The starting design is a nanobody directed at a GTP cyclohydrolase 1 type 2 homolog from Mycobacterium. Residues are numbered sequentially along each chain, without an antibody numbering scheme.

Target: MSVRLADVIEVLDQAYPPRLAESWDSVGLVCGDPADVVDSVTVAVDATAAVVDEVPEGGLLLAHHPLLLRGVDTVAASTPKGALVHRLIRSGRSLFTAHTNADSASPGSPTRWRRRWV

Starting nanobody: QVQLQESGGGLVQAGGSLRLSCAASGTPLGIVLTGWYRQAPGKERELVASIFLGSMTNYADSVKGRFTISRDNAKNTVYLQMNSLKPEDTAVYYCAVGLVYYFGKPNEFDYWGQGTQVTVSS

Co-folded model of the target and the binder:
Amino acid sequence: MSVRLADVIEVLDQAYPPRLAESWDSVGLVCGDPADVVDSVTVAVDATAAVVDEVPEGGLLLAHHPLLLRGVDTVAASTPKGALVHRLIRSGRSLFTAHTNADSASPGSPTRWRRRWV
Amino acid sequence: QVQLQESGGGLVQAGGSLRLSCAASGTPLGIVLTGWYRQAPGKERELVASIFLGSMTNYADSVKGRFTISRDNAKNTVYLQMNSLKPEDTAVYYCAVGLVYYFGKPNEFDYWGQGTQVTVSS
Repeated sequence: MSVRLADVIEVLDQAYPPRLAESWDSVGLVCGDPADVVDSVTVAVDATAAVVDEVPEGGLLLAHHPLLLRGVDTVAASTPKGALVHRLIRSGRSLFTAHTNADSASPGSPTRWRRRWV
Repeated sequence: QVQLQESGGGLVQAGGSLRLSCAASGTPLGIVLTGWYRQAPGKERELVASIFLGSMTNYADSVKGRFTISRDNAKNTVYLQMNSLKPEDTAVYYCAVGLVYYFGKPNEFDYWGQGTQVTVSS
């Protein structure tokens, strides 16, 4: 049975309700088509180029920090953030942010962790 | 940096109960794949239970209905409640964390605890 990105988003929204996010924050699906099949979820603090490249193809990257918090005028691949968006789209990867809503939903110490690949 | 410490093991008579705990640092357990494995003498390590996100749980057939995995995000701790224990449950139990969760295939775990001994006497 195939898992759709929309199904994973539903689980993420239940775990980290968007309503818990600060008013200035940008959380939720950043990049990806909810109708697409998702084969994996990879967790990281930041959606850097190195992290994106290590996500399995067809996978969802669940990042703590928003990539596009203040928005952008362009996603041309000649720009740093545009290059990341292009990498995600071309490889069938998606990106979801759980930021201040995740902090509020999971009280305790702020989460600090890094993806580690041997 | 990810560090996992199990506790709560011990000696218990058949039919009894134990609750294992795994305290984590370096990663929030609420967003990673977390699991319990066990290894009995002379046997391979086997997955007992896993949890991903709030409610995506999986159990080995041999423990379904008897064991429950749960998580306390405030304490960054995952638990294994073991009821109706049998001598064949005797093993070293390990907590594990995976940073990639795969749908539709076996998951691999990246970080492991030291293990806690559970011994069930008849």

All structures and outcomes here are computed predictions, untested by experiment.

The nanobody's CDR3 runs alongside a target strand, with L99, Y101 and F103 forming backbone-to-backbone hydrogen bonds to target V43, V41 and D39, respectively. Binder F103 also lies against target V3, V8 and the stretch from V38 to V41. In CDR2, F52 meets target V41, and L53 rests on the target's helical V11 and L12. In CDR1, P28 touches target W113, the G30 backbone bonds to target Y16, and I31 sits among target Y16, V43, L62 and W113.

Trial 1 makes the binder substitutions T27→D and F103→H, which are predicted to impair binding severely. T27 only grazes target W113, whereas F103 occupies a valine-rich patch, and the variant has no reliable placement on the target. A polar imidazole may suit those valines poorly, although the new charge at 27 could also contribute.

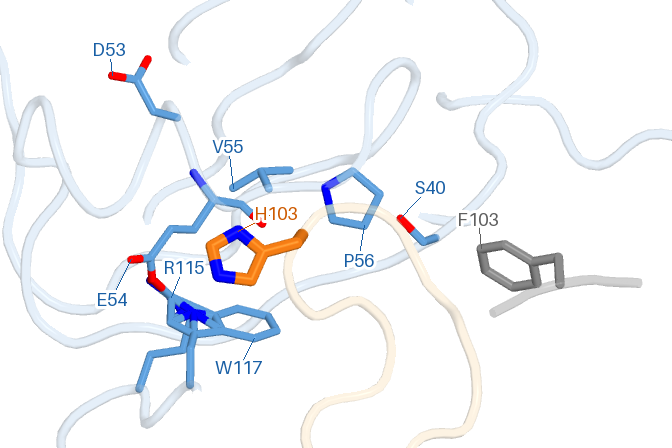
F103→H is overlaid on the earlier pose, with the old side chain gray, the new one orange, and target residues including S40, P56 and W117 blue. These views use one predicted model apiece and draw its polar contacts as dashes; the text follows the consensus of the predictions, so the two can differ.

Trial 2 applies F103→N alone to the starting design and is far inferior by the score. Again no dependable pose emerges. A small polar amide probably cannot replace the phenyl ring against target V3, V8, V38 and V41.

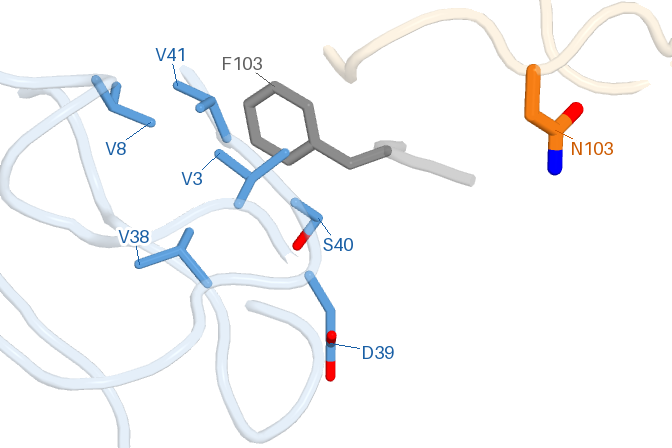
F103→N is laid onto the earlier pose beside target V3, V8, V38 and V41.

Trial 3 pairs Y101→H with F103→L, a combination predicted to be deleterious. Both positions keep their backbone bonds, but the binder shifts, and leucine loses target V8 and V41. Its shorter reach is a plausible cause, though the histidine's effect cannot be separated.

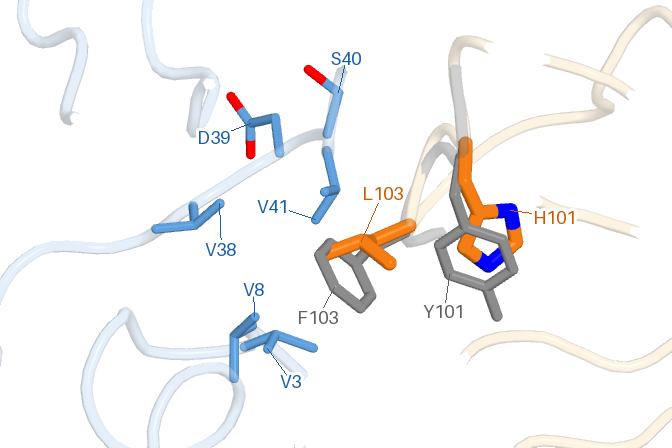
F103→L and Y101→H appear with target V3, V8 and V38 through V41.

In trial 4, P28→F and L53→G are predicted to impair binding. As the pose shifts, position 28 leaves target W113 for target H64, A102 and D103. Glycine at 53 makes a backbone hydrogen bond to target Y16 but gives up the leucine's hold on target V11 and L12, a loss that may outweigh the gains.

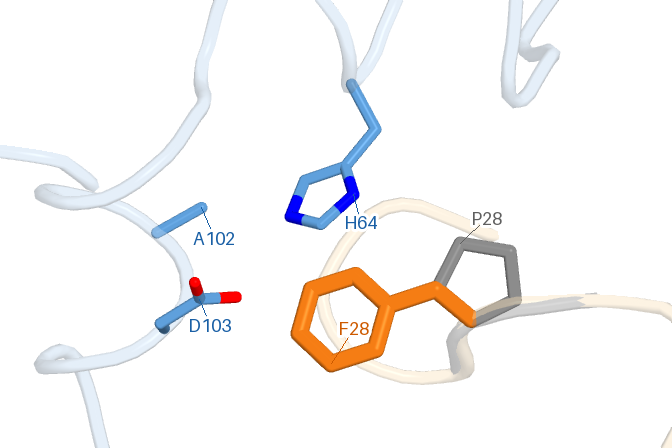
P28→F is shown near target H64, A102 and D103, with the old binder laid onto the new pose.

Trial 5 introduces L53→F and V100→F, and the prediction is strongly deleterious. Originally, L53 lies on target V11 and L12, and V100 on target T42 and P56. The variant cannot be placed with confidence, so crowding by the larger rings is only a guess. The starting design remains the best design so far.

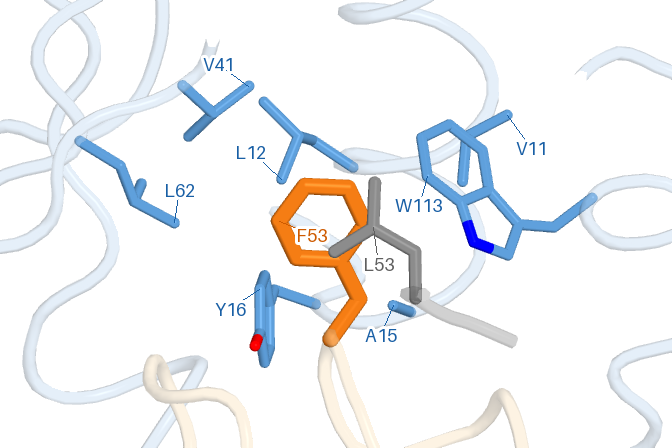
L53→F is drawn with target residues including V11, L12, A15 and Y16.

Trial 6, L99→S, is predicted to improve binding. Serine preserves the backbone bond to target V43 and adds contact with target W117. Elsewhere, binder V32 gains target W117, F52 gains target V43 and L53 gains target Y16, while framework N73 leaves target S106. Since the leucine contributes mainly its backbone, a smaller side chain may let the neighboring loops settle closer. S99 is carried forward.

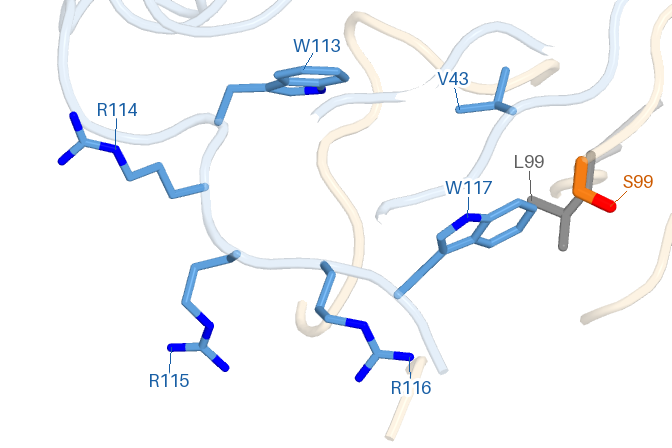
L99→S appears beside target V43 and W113 through W117.

Trial 7 adds P28→I and Y101→V, and the result is superior by the score. The pose shifts, taking position 28 from target W113 to the strand residues V43, A44 and V45. Binder V101 keeps its backbone bond to target V41 and now also presses against it. Binder V32 gains target V43 and F52 gains target V8 and V11, while G30 and I31 lose target Y16. Both new residues are nonpolar and beta-branched, which plausibly suits this hydrophobic strand, but neither can be credited alone. Both join the best design so far.

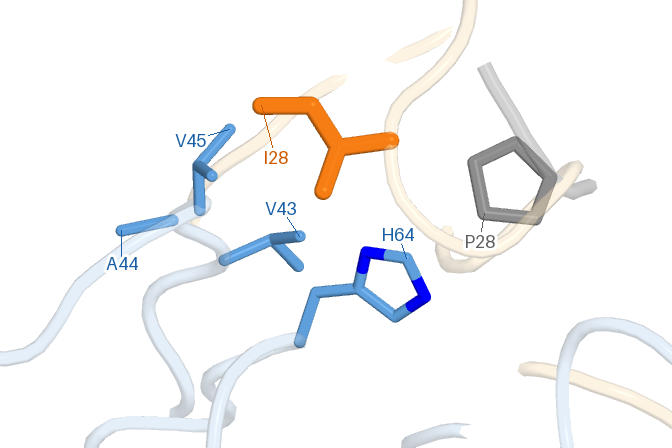
P28→I is shown with target V43, A44, V45 and H64, the old binder overlaid on the new pose.

Trial 8 combines G30→L with S99→N and is predicted to be beneficial. Where glycine has no lasting contact, leucine reaches target Y16, L62 and H64. Asparagine retains the backbone bond to target V43, and in the adjusted pose binder L29 gains target V43 and A44. Burial of more nonpolar surface by CDR1 is a likely explanation, though the asparagine may share the credit. Both substitutions are kept.

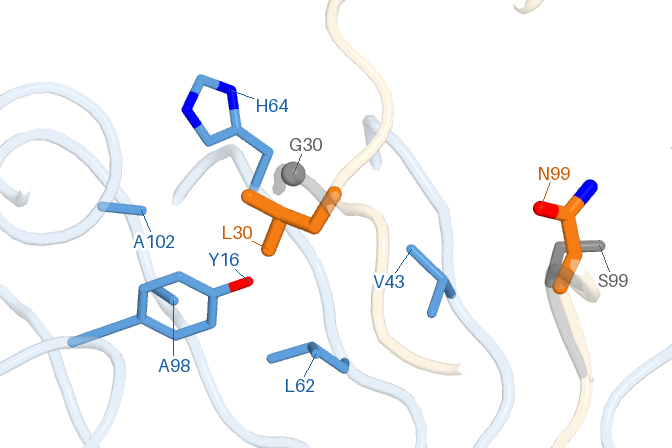
G30→L and S99→N appear with target Y16, V43, L62 and H64, the old binder overlaid on the new pose.

Trial 9, F52→W with L53→G, is far inferior by the score to this new best design so far. Tryptophan touches the same target V8, V11 and V41 as phenylalanine. Glycine merely brushes target V11, where leucine covers V11, L12, A15 and Y16. The binder moves, and although I31 regains target Y16, I28 loses target V45 and L29 loses target V43 and A44. Uncovering the helix probably contributes.

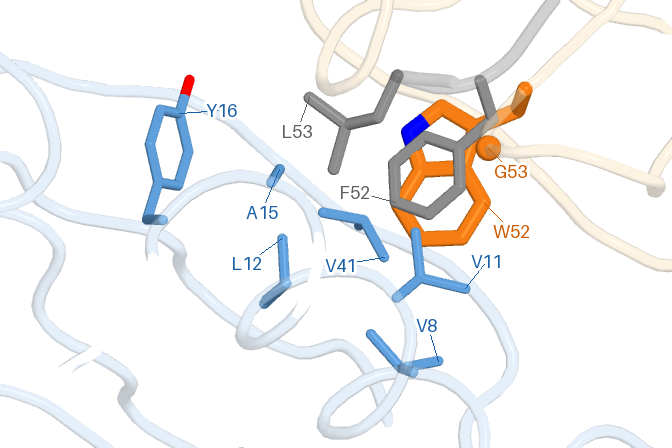
F52→W and L53→G are drawn with target V8, V11, L12, A15, Y16 and V41.

In trial 10, L30→H and V32→W are predicted to impair binding greatly. Histidine loses the leucine's contacts with target Y16, L62 and H64. Tryptophan keeps target V43 and adds W117, and binder N99 gains a hydrogen bond to the target V43 backbone, but the shift costs I28 and L29 their strand contacts. The additions apparently cannot make up for the lost CDR1 packing.

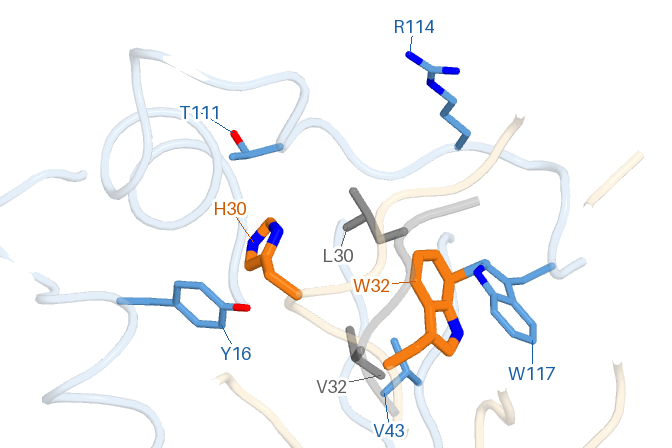
L30→H and V32→W are shown with target Y16, V43 and W117, the old binder overlaid on the new pose.

Trial 11 brings together M56→R and F103→N, predicted to be strongly deleterious. No credible pose remains. Binder M56 lies on target V3 and V11, unpromising partners for a charge, but F103→N alone does similar damage in trial 2, so the arginine's role is unresolved.

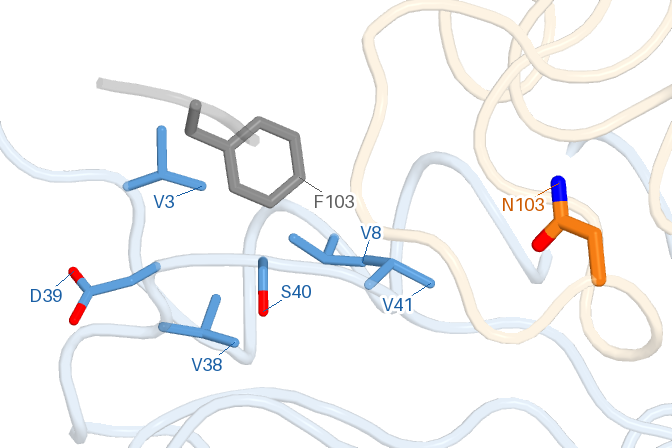
F103→N is superimposed on the earlier pose near target V3, V8, V38 and V41.

Trial 12 makes the single substitution F103→I and is much inferior by the score. The backbone bond to target D39 survives, but contacts with target V8, S40 and V41 disappear. Hydrophobicity alone seems insufficient without the span of a flat ring.

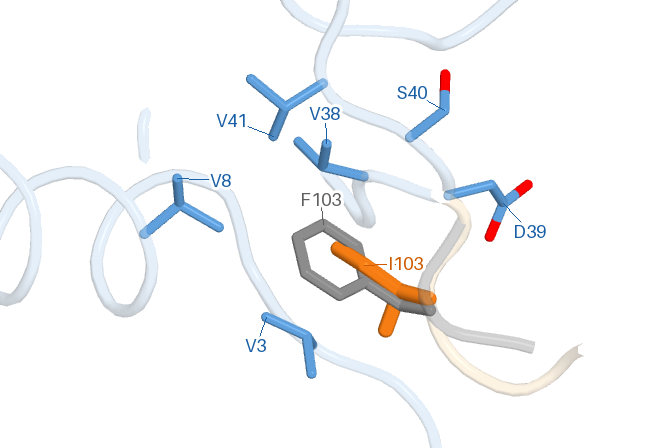
F103→I appears with target V3, V8 and V38 through V41.

With F103→Y, trial 13 is predicted to impair binding sharply. Tyrosine keeps most of the phenylalanine's contacts but loses target V38. The pose shifts, separating binder I28, L29 and L30 from target V45, A44 and H64, respectively. The added hydroxyl may be hard to accommodate among valines, with consequences that reach another loop.

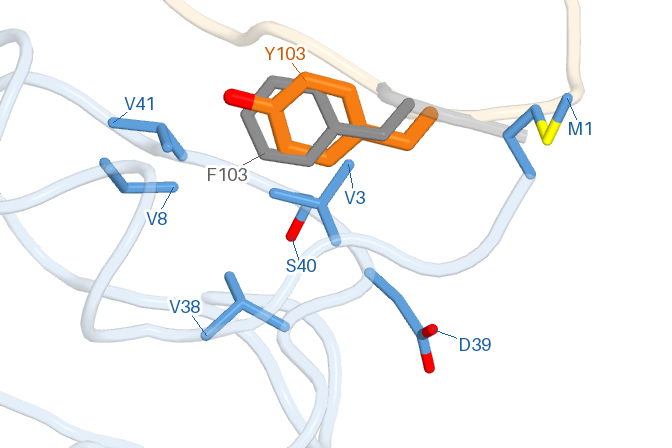
F103→Y is drawn with target M1, V3, V8 and V38 through V41.

Trial 14 tests L53→F alone, and the prediction is highly deleterious. The ring keeps target V11, L12, A15 and Y16 and adds L62, while binder L30 gains target V43. Yet the binder shifts, and I28 and L29 lose their contacts with target V43 through V45. Extra bulk against the helix may pry that part of CDR1 away.

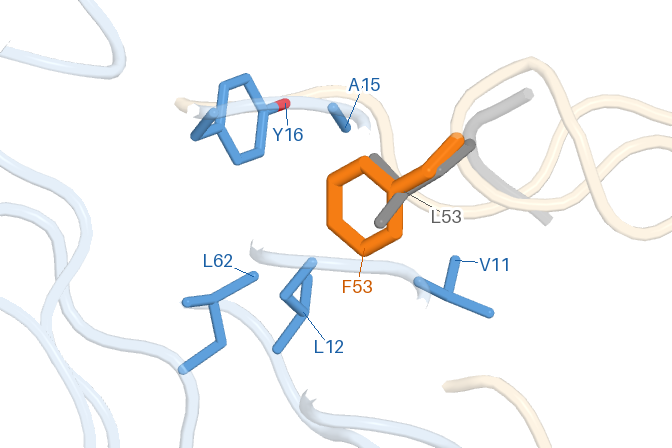
L53→F is shown among target V11, L12, A15, Y16 and L62.

Trial 15, Y102→V, is far inferior by the score. Tyrosine leans on target S40 and P56, whereas valine only skims target D39 and S40. Binder I28 and L29 also lose their strand contacts. The long aromatic side chain probably braces CDR3 across a gap that valine cannot span.

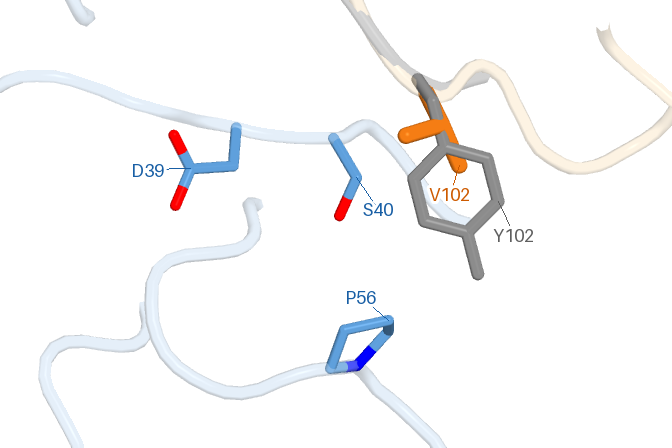
Y102→V appears beside target D39, S40 and P56.

In trial 16, V101→L and F103→W are predicted to impair binding severely. Both backbone bonds persist, tryptophan touches the same target residues as phenylalanine, and only the contact between binder I28 and target V45 is lost. The contacts do not explain so large an effect.

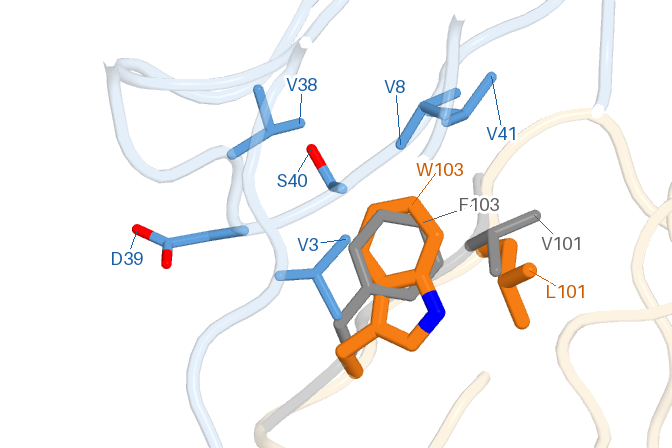
F103→W and V101→L are drawn with target V3, V8 and V38 through V41.

Trial 17 couples V32→R with N99→I and is predicted to be strongly deleterious. Arginine still touches target V43, but isoleucine loses the backbone bond to it. In the shifted pose, binder I31 regains target Y16 while I28 and L29 lose their strand contacts. Either the broken backbone pairing or a charge beside a nonpolar residue could be responsible.

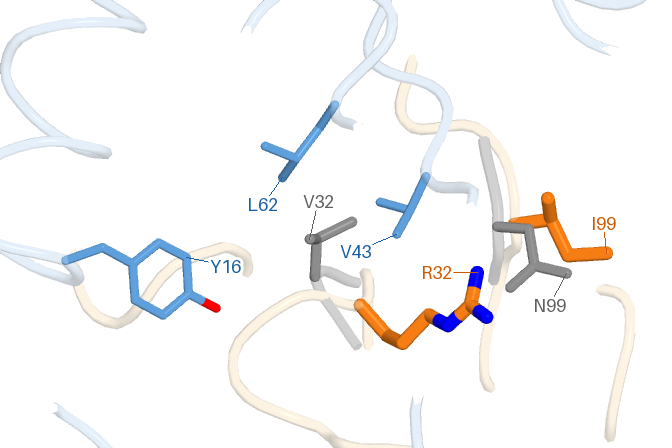
N99→I and V32→R appear with target Y16, V43 and L62.

The best design overall comes from trial 8. It carries P28→I, G30→L, L99→N and Y101→V, is far superior to the start by the score, and has a confidently predicted interface.

Final nanobody: QVQLQESGGGLVQAGGSLRLSCAASGTILLIVLTGWYRQAPGKERELVASIFLGSMTNYADSVKGRFTISRDNAKNTVYLQMNSLKPEDTAVYYCAVGNVVYFGKPNEFDYWGQGTQVTVSS

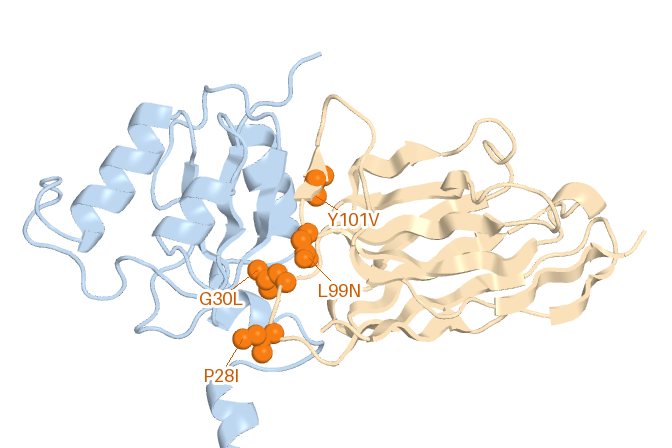
The whole final complex shows the target in pale blue and the binder in pale orange, with side chains that differ from the start as orange spheres.

For this target, the predictions favor backbone pairing flanked by closely fitted nonpolar side chains. Binder positions 99, 101 and 103 pair with target V43, V41 and D39, and the favored designs carry a small polar serine or asparagine at 99, with valine at 101 in the best of them. Position 103 prefers phenylalanine, since every variant with a smaller, larger or more polar residue there fares worse. Tyrosine at 102 supplies the reach to target S40 and P56.

Against the target helix, the favored arrangement is binder F52, L53 and M56, with leucine apparently the fitting size at 53. In CDR1, aliphatic residues at 28, 29, 30 and 32 cover target V43 through V45, Y16, L62 and H64. The predictions argue against stripping side chains from these hydrophobic patches, placing polar groups in them, or adding bulk that gains a local contact while displacing CDR1 from the strand.